The starting design is an antibody Fv modelled against Immunity protein 21 of a polymorphic toxin system, gripping it mainly through the three heavy-chain CDR loops and CDR-L3. All structures and binding effects described here come from computation, not from experiment.

Target sequence: MAELVRKQHIDADVGYNTFGLQESDDADLPVPFPDDFDYDTFLSTHPGRLDITSGGHTHTAAVTVEVWDGPPPEQDPASWDEQAEADFESTSGQVAVWSMSLGRADDVITLADSGGTWQVRVSCAGRAEAAALSGGEGTGTGVERYLVQFWPAGS

Starting design: VH: QVQLQESGPGLVKPSQTLSLTCTVSGGSITEQFYSWSWIRQPPGKGLEWIGVIDFLEYTNYSPSLKSRVSISWDTSKNQFSLKLSSVTPADTAVYYCARARFSFDYIGLEYWGQGTMVTVSS VL: QSALTQPPSVSGTPGQSVTISCAGANNFDISSRQVSWYQQLPGTAPKLMIYKDSSRPSGIPDRFSGSKSGNTASLTISGLQAEDEADYYCASVEKLFIWVFGTGTKLTVL

Predicted starting complex, target first:
Amino acid sequence: MAELVRKQHIDADVGYNTFGLQESDDADLPVPFPDDFDYDTFLSTHPGRLDITSGGHTHTAAVTVEVWDGPPPEQDPASWDEQAEADFESTSGQVAVWSMSLGRADDVITLADSGGTWQVRVSCAGRAEAAALSGGEGTGTGVERYLVQFWPAGS
Amino acid sequence: QVQLQESGPGLVKPSQTLSLTCTVSGGSITEQFYSWSWIRQPPGKGLEWIGVIDFLEYTNYSPSLKSRVSISWDTSKNQFSLKLSSVTPADTAVYYCARARFSFDYIGLEYWGQGTMVTVSS
Amino acid sequence: QSALTQPPSVSGTPGQSVTISCAGANNFDISSRQVSWYQQLPGTAPKLMIYKDSSRPSGIPDRFSGSKSGNTASLTISGLQAEDEADYYCASVEKLFIWVFGTGTKLTVL
């Protein structure tokens, strides 16, 4: 049975209905710049980066990050508006949150002490509520919430 | 190259609605990660941001003007427009339209129109 | 109650360097935000000179440089020329895509 190794809570700034998770050591990565962003896709992958489409234009999402030593328990699909899985490569074991309005956030997501290949599952709830509040005075904080689960590939 | 040009009346009477249009050429106003702003400058004074419409058709406005301003666009004409209601002589300014580009590592108002002077006077 | 305060004026002589400051108010922290700088020549629209605190768009001479330390950004113009006489504005963006301009600085070349 897989064990939870680490859990972190992060506020993610969302701008233009998106935020990103990117490998912190970007010396050999292009600075992420979406040329043809696909708003119909919940989770998109690029070398060292995950792009996530939010239901709200501009707000602050609540993100819970979990690191597991193997595949975590299945999430009930009825509990979430969106779910997706992807591969993610990290060269340092550290991940940063990026937004279009603020750039790279100071918070650091720790996966491991060194690089590795990961599986990731991203689950999101509260998308309709965030959409209704976005674009002005009523931006929600923590209305849209994410569970991001990482585990080593091949587990 | 992208170019922006403001148009509208140069004289508006107090209590009326100021309407201006920005015509964009050399690029599409619906292109991803661009936003389109109105900025004004009263004579001899600094720049004041008024509001924005972006490629997702979302709008936001300066808190001090929010009750009197609206911004909209007509994508078939590649234009976006400003309406400022209940004007007073304090609204006399040069009005600029501008495009901002956003990416993870870039934020800037890179293209501006040449500006149009609007005088609010009886 | 300006969110970004600049000196009203600065002056220099040709060939010298000048620095224009842009200070965030106590309730407007620019240390974690990007600052851009705009030059406005007399009778013209502003022109982007610096973005991301210190980066120059293509075509901007390297004698224009930007920096940021704490809650203060700075624009430095080295090798000052007569054509640099203009108004200069810093700007930053809040989370809701609200632009805030500095109070502006008139640069005079003596």

Binder residues are prefixed H: (heavy) or L: (light), target residues have no prefix, and numbering is sequential along each chain. H:Phe33, H:Phe55, H:Leu56, H:Phe102 and L:Phe97 gather around the target's Tyr16, while H:Phe104 lies against Trp98 and its neighbours. Each mutant is compared with its parent, the best design up to that point.

Q: What does H:F102H + H:F104Y do?

A: Both sites are in CDR-H3, where H:Phe102 packs against Tyr16 and H:Phe104 against Gly20, Pro32, Trp98, Ser99 and Met100. Affinity is expected to stay about the same, so the parent is kept. The histidine hydrogen-bonds to Tyr16 and Ser101, and the tyrosine to Asp51 and the backbone of Phe19 and Gly20. The cost of stripping water from these polar groups may cancel what their bonds gain.

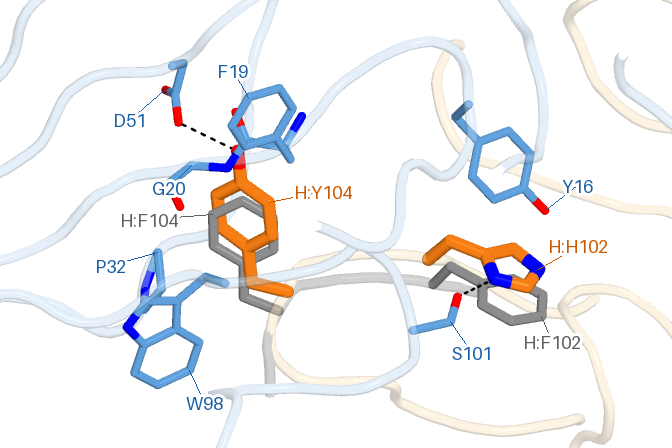
H:F102H + H:F104Y near Tyr16, Asp51 and Trp98, with old side chains gray, new ones orange and target residues blue. In every panel, a dashed line is a polar contact in that particular model; the description keeps to bonds found in a majority of the models.

Q: How does H:F55L + H:T59K fare?

A: In CDR-H2, H:Phe55 rests on Tyr16 and Tyr39, while H:Thr59 has no lasting contact. The mutant is expected to be a much weaker binder. The leucine loses both tyrosines and the lysine only grazes Gly136. A broad, flat ring probably reaches this aromatic pair better than a shorter, branched chain.

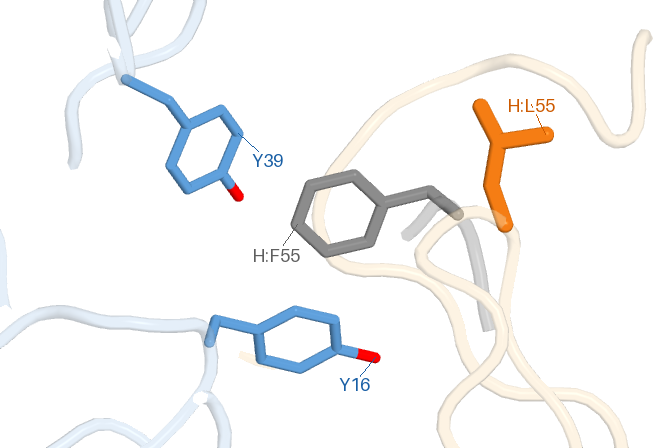
H:F55L beside Tyr16 and Tyr39.

Q: What happens with H:F33R + H:F104R?

A: H:Phe33, in CDR-H1, contacts Tyr16, Pro34, Phe37 and Met100, and H:Phe104 covers the Trp98 patch. These substitutions are expected to reduce affinity sharply. No reliable binding arrangement emerges, so new contacts cannot be read. Putting two charges into largely nonpolar surroundings is a plausible cause.

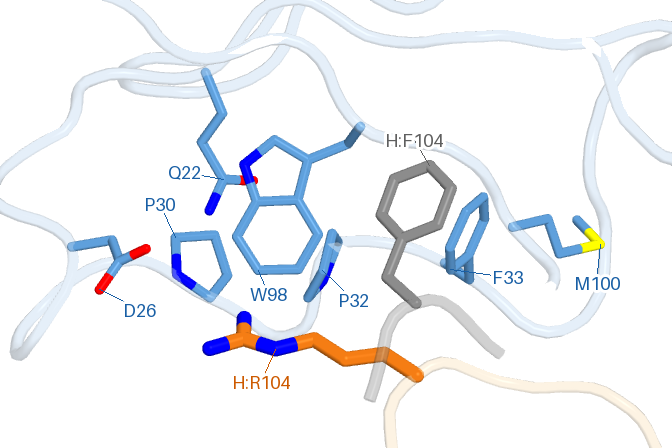
H:F104R with Pro32, Phe33, Trp98 and Met100.

Q: What about H:S35Y + H:L56Y?

A: H:Ser35, in CDR-H1, just brushes Tyr16, and H:Leu56, in CDR-H2, sits against Tyr16, Tyr39 and His57. A far weaker binder is expected. The model cannot place this mutant with confidence. Two larger side chains may overcrowd the space around Tyr16.

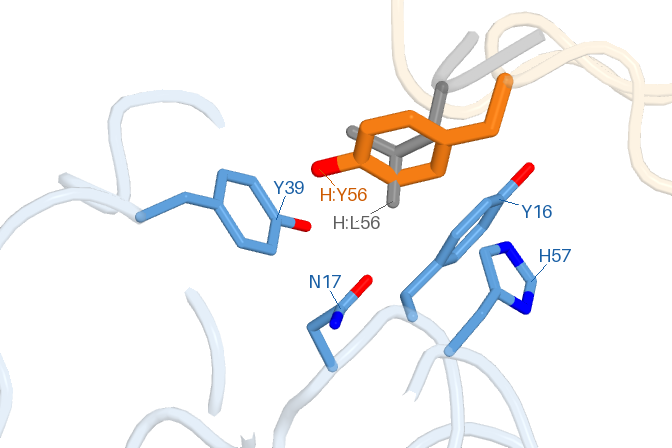
H:L56Y among Tyr16, Asn17, Tyr39 and His57.

Q: How does H:L56E + H:Y58W compare with the parent?

A: H:Leu56 touches its three target rings, and nearby H:Tyr58 shares one of them, His57. The pair is expected to reduce affinity greatly. Tryptophan keeps the His57 contact, but glutamate only skims Asn17, Tyr39 and His57. Trading leucine's nonpolar fit for a charge is the likelier culprit.

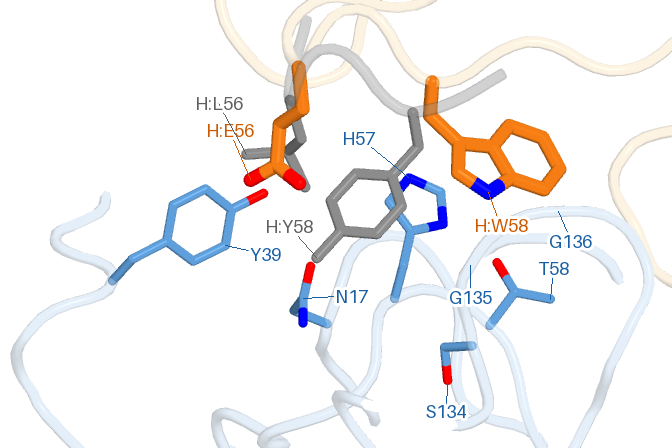
H:L56E + H:Y58W near Asn17, Tyr39 and His57.

Q: What follows from H:D54S + H:F104T?

A: H:Asp54, in CDR-H2, leans on Tyr16 and hydrogen-bonds to His57, while H:Phe104 spans the Trp98 patch. This mutant is expected to bind much more weakly. Serine preserves both of the aspartate's interactions, whereas threonine reaches only Phe33 and Trp98. It is probably too small to cover the surface that the ring did.

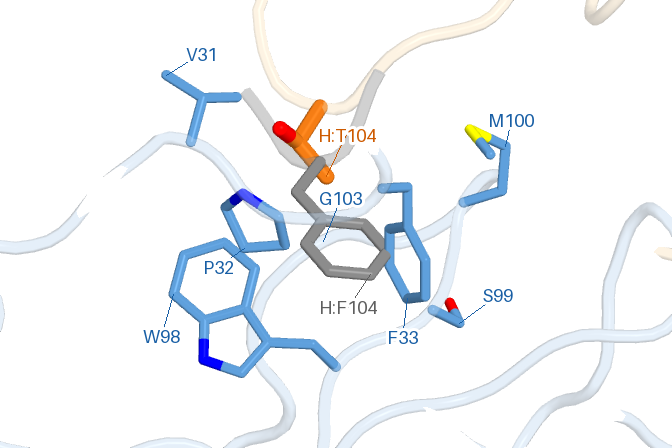
H:F104T with Phe33, Trp98, Ser99 and Met100.

Q: What is the effect of H:L56I + L:S32L?

A: H:Leu56 contacts Tyr16, Tyr39 and His57, and L:Ser32, in CDR-L1, lightly touches Leu102. A large drop in affinity is expected. Isoleucine holds only His57, and the new light-chain leucine stays marginal, near Leu102 and Asp106. Isoleucine branches closer to the backbone than leucine does, which suggests that shape matters at H:56 as well as hydrophobicity.

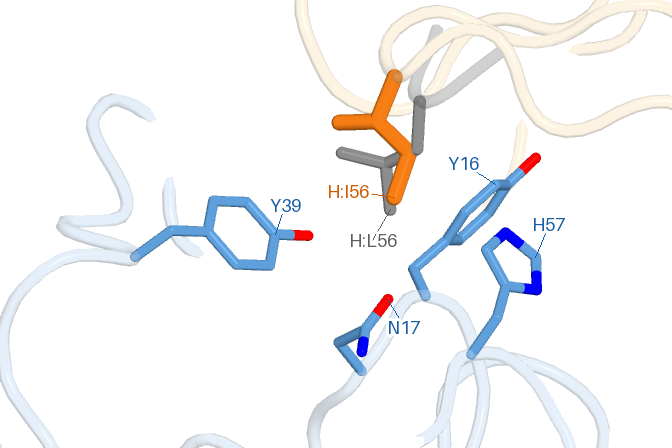
H:L56I beside Tyr16, Tyr39 and His57.

Q: Where does H:Q32K + L:L96D lead?

A: H:Gln32, in CDR-H1, packs against Phe37 and hydrogen-bonds to its backbone, while L:Leu96, in CDR-L3, rests on Thr58. The mutant is expected to be a weaker binder. Lysine keeps the hydrogen bond without the packing, aspartate hardly meets Thr58 or Gly136, and H:Leu56 slips off Tyr39. These small packing losses may add up.

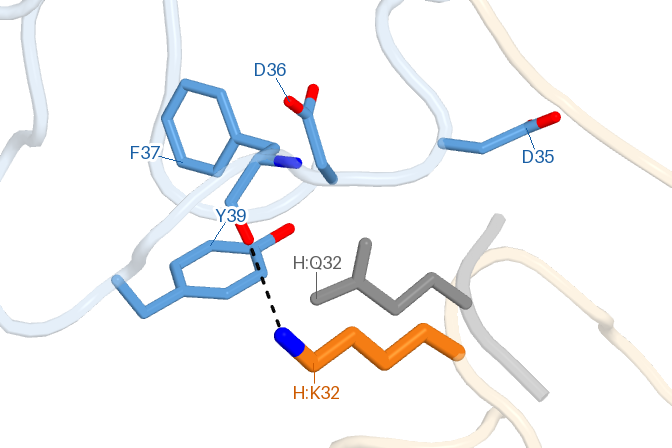
H:Q32K near Asp36, Phe37 and Tyr39.

Q: What does the model make of H:D54P + L:F97W?

A: H:Asp54 engages Tyr16 and His57, and L:Phe97, in CDR-L3, nestles among Gly15, Tyr16, His57, Thr58 and Ser101. The substitutions are expected to reduce affinity severely. The predicted placement is too uncertain to give contacts. Proline cannot make the side-chain hydrogen bond and may distort the loop, while tryptophan may be too large.

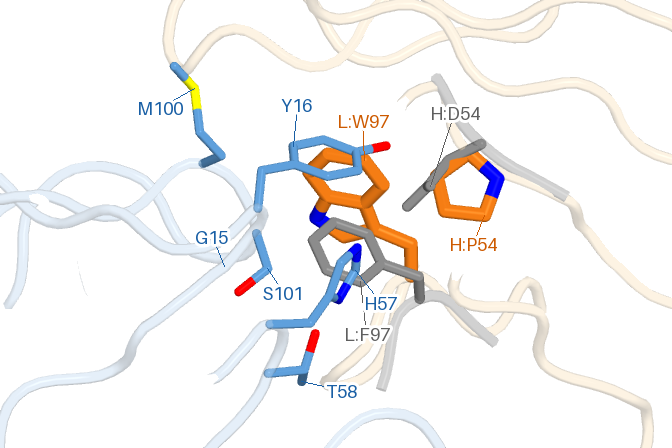
H:D54P + L:F97W laid onto the parent's pose, near Tyr16, His57 and Thr58.

Q: What comes of H:F104Y + L:S32N?

A: H:Phe104 lies on the Trp98 patch, and L:Ser32 is at the rim by Leu102. The mutant is expected to be a stronger binder, and it becomes the parent. Tyrosine packs against Arg49, Trp98, Ser99 and Met100 and hydrogen-bonds to Asp51 and the Gly20 backbone, while asparagine only brushes Leu102 and Asp106. Keeping the ring while adding a hydroxyl probably helps. Still, the same tyrosine brings no predicted gain alongside H:F102H, so its partner substitution seems to matter.

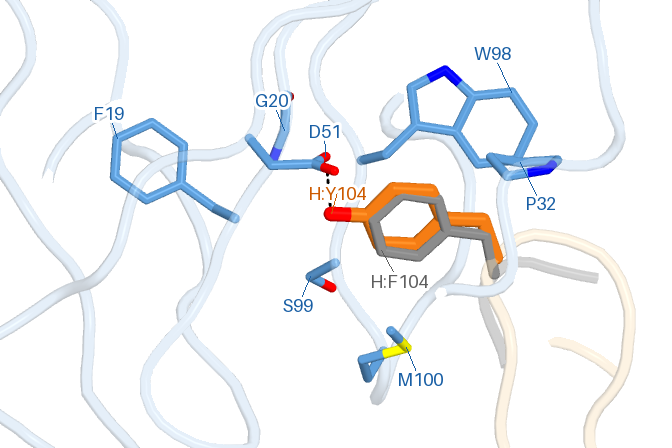
H:F104Y with Gly20, Asp51, Trp98 and Met100.

Q: How does H:Q32R + H:L56N turn out?

A: In this parent, H:Gln32 contacts Asp36 and Phe37, bonding to the latter's backbone, and H:Leu56 retains its three rings. Expected affinity falls steeply. Arginine leaves Phe37 for Tyr39, and asparagine merely grazes Asn17. Both original sets of contacts vanish, so either substitution could be responsible.

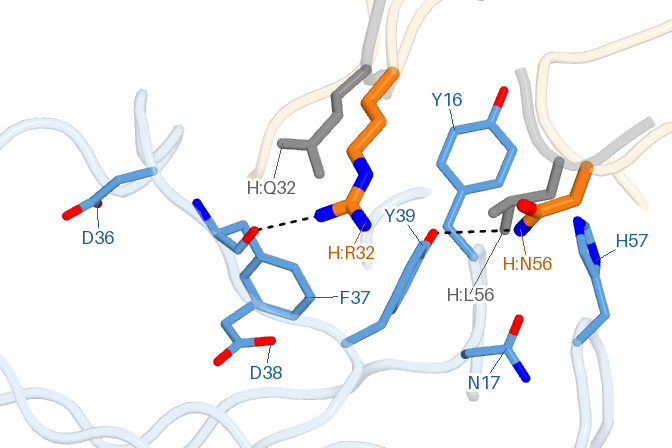
H:Q32R + H:L56N near Asn17, Phe37 and Tyr39.

Q: What changes with H:D105T + L:I98R?

A: H:Asp105, in CDR-H3, has only glancing contact with Val31 and Pro32, and L:Ile98, in CDR-L3, has no stable partner. The pair is expected to enhance affinity, and this mutant becomes the parent. Arginine forms a salt bridge with Glu137, while threonine lightly touches Asp26 and Trp98. The new charge pair is a likely contributor, though removing a negative charge near an acidic target may also help.

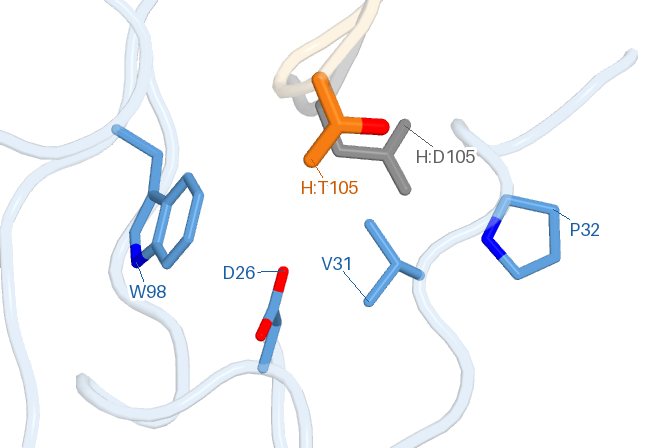
H:D105T near Asp26, Val31, Pro32 and Trp98.

Q: What results from H:Y104W + L:R98N?

A: H:Tyr104 now packs against Gln22, Phe33, Trp98, Ser99 and Met100 and bonds to the Gly20 backbone, while L:Arg98 pairs with Glu137. A weaker binder is expected. Tryptophan keeps much of the packing but loses the hydrogen bond, and asparagine makes no lasting contact. Either lost polar interaction could account for the decline.

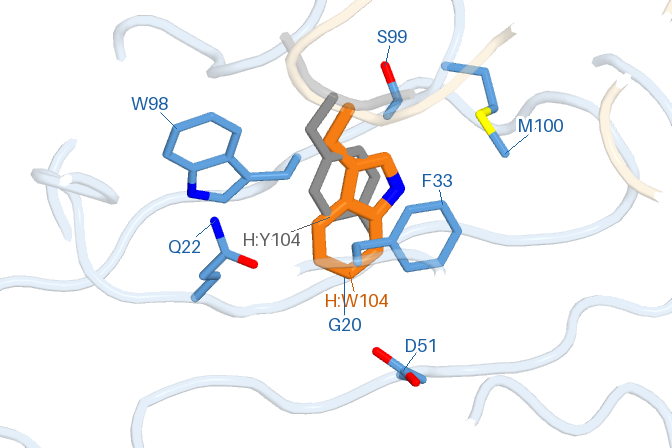
H:Y104W with Gly20, Gln22, Trp98 and Met100.

Q: And H:F55Y + L:F97T?

A: H:Phe55 lies against Tyr16 and Tyr39, and L:Phe97 against Gly15, Tyr16, Met100 and Ser101. These substitutions are expected to reduce affinity drastically. Tyrosine keeps its packing and adds a hydrogen bond to Tyr39, but threonine only skims His57, Thr58 and Gly136. L:Leu96 takes over some vacated contacts, apparently without making up for the missing ring.

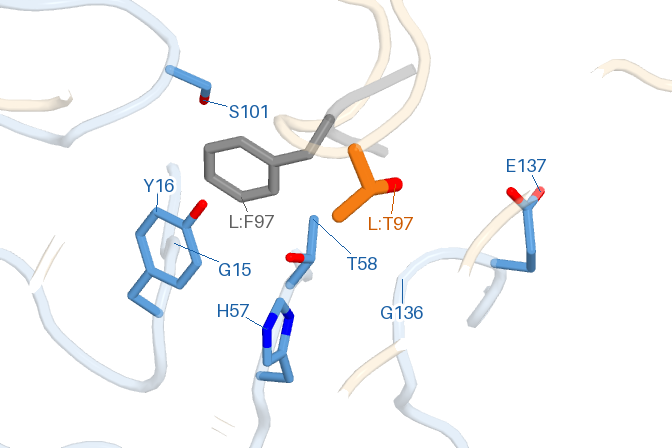
L:F97T among Gly15, Tyr16, His57 and Thr58.

Q: What does H:S35T + L:R98I bring?

A: H:Ser35 sits at the edge of Tyr16, and L:Arg98 holds the salt bridge to Glu137. The mutant is expected to be a weaker binder. Threonine packs against Tyr16, but the restored isoleucine finds no steady partner. Both mutants that remove L:Arg98 fall behind, which supports a role for the bridge, although each carries a second substitution.

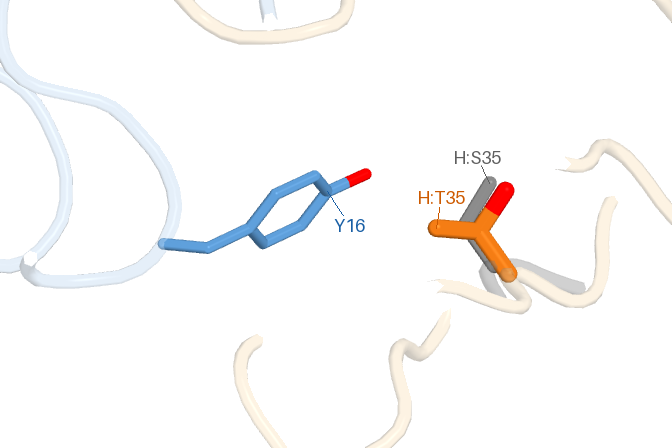
H:S35T next to Tyr16.

Q: Which design is best overall?

A: The one carrying H:F104Y + H:D105T + L:S32N + L:I98R. It is expected to be a stronger binder than the starting design, and its interface is predicted with confidence. It also shows salt bridges from framework H:Lys66 to Glu137 and from L:Lys52, in CDR-L2, to Asp26.

Final design: VH: QVQLQESGPGLVKPSQTLSLTCTVSGGSITEQFYSWSWIRQPPGKGLEWIGVIDFLEYTNYSPSLKSRVSISWDTSKNQFSLKLSSVTPADTAVYYCARARFSYTYIGLEYWGQGTMVTVSS VL: QSALTQPPSVSGTPGQSVTISCAGANNFDISNRQVSWYQQLPGTAPKLMIYKDSSRPSGIPDRFSGSKSGNTASLTISGLQAEDEADYYCASVEKLFRWVFGTGTKLTVL

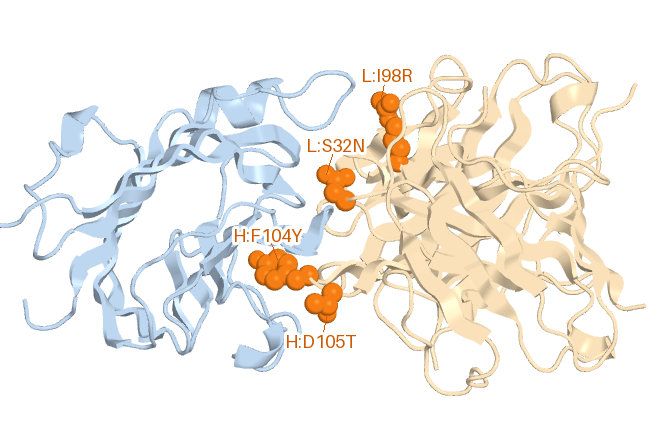
The whole final complex, with the target pale blue, the binder pale orange and side chains that differ from the start as orange spheres.

Q: What does this target want from a binder?

A: The predictions favor a closely fitted nonpolar cluster around Tyr16, with phenylalanine at H:33, H:55, H:102 and L:97 and leucine at H:56. On the Trp98 patch they favor an aromatic ring at H:104, preferably tyrosine, which can also bond to the Gly20 backbone. Around these, the best model keeps H:Gln32 on Phe37, H:Asp54 and H:Tyr58 on His57, L:Leu96 on Thr58 and L:Lys95 bonded to Thr60. At the rim, positive side chains facing acidic residues look useful, notably L:Arg98 opposite Glu137.

The predictions argue against shrinking the central rings, placing charges in the nonpolar cluster, crowding it with bulkier residues, or replacing H:Leu56, even with isoleucine. Because every mutant carries two substitutions, each preference for a single position remains an inference.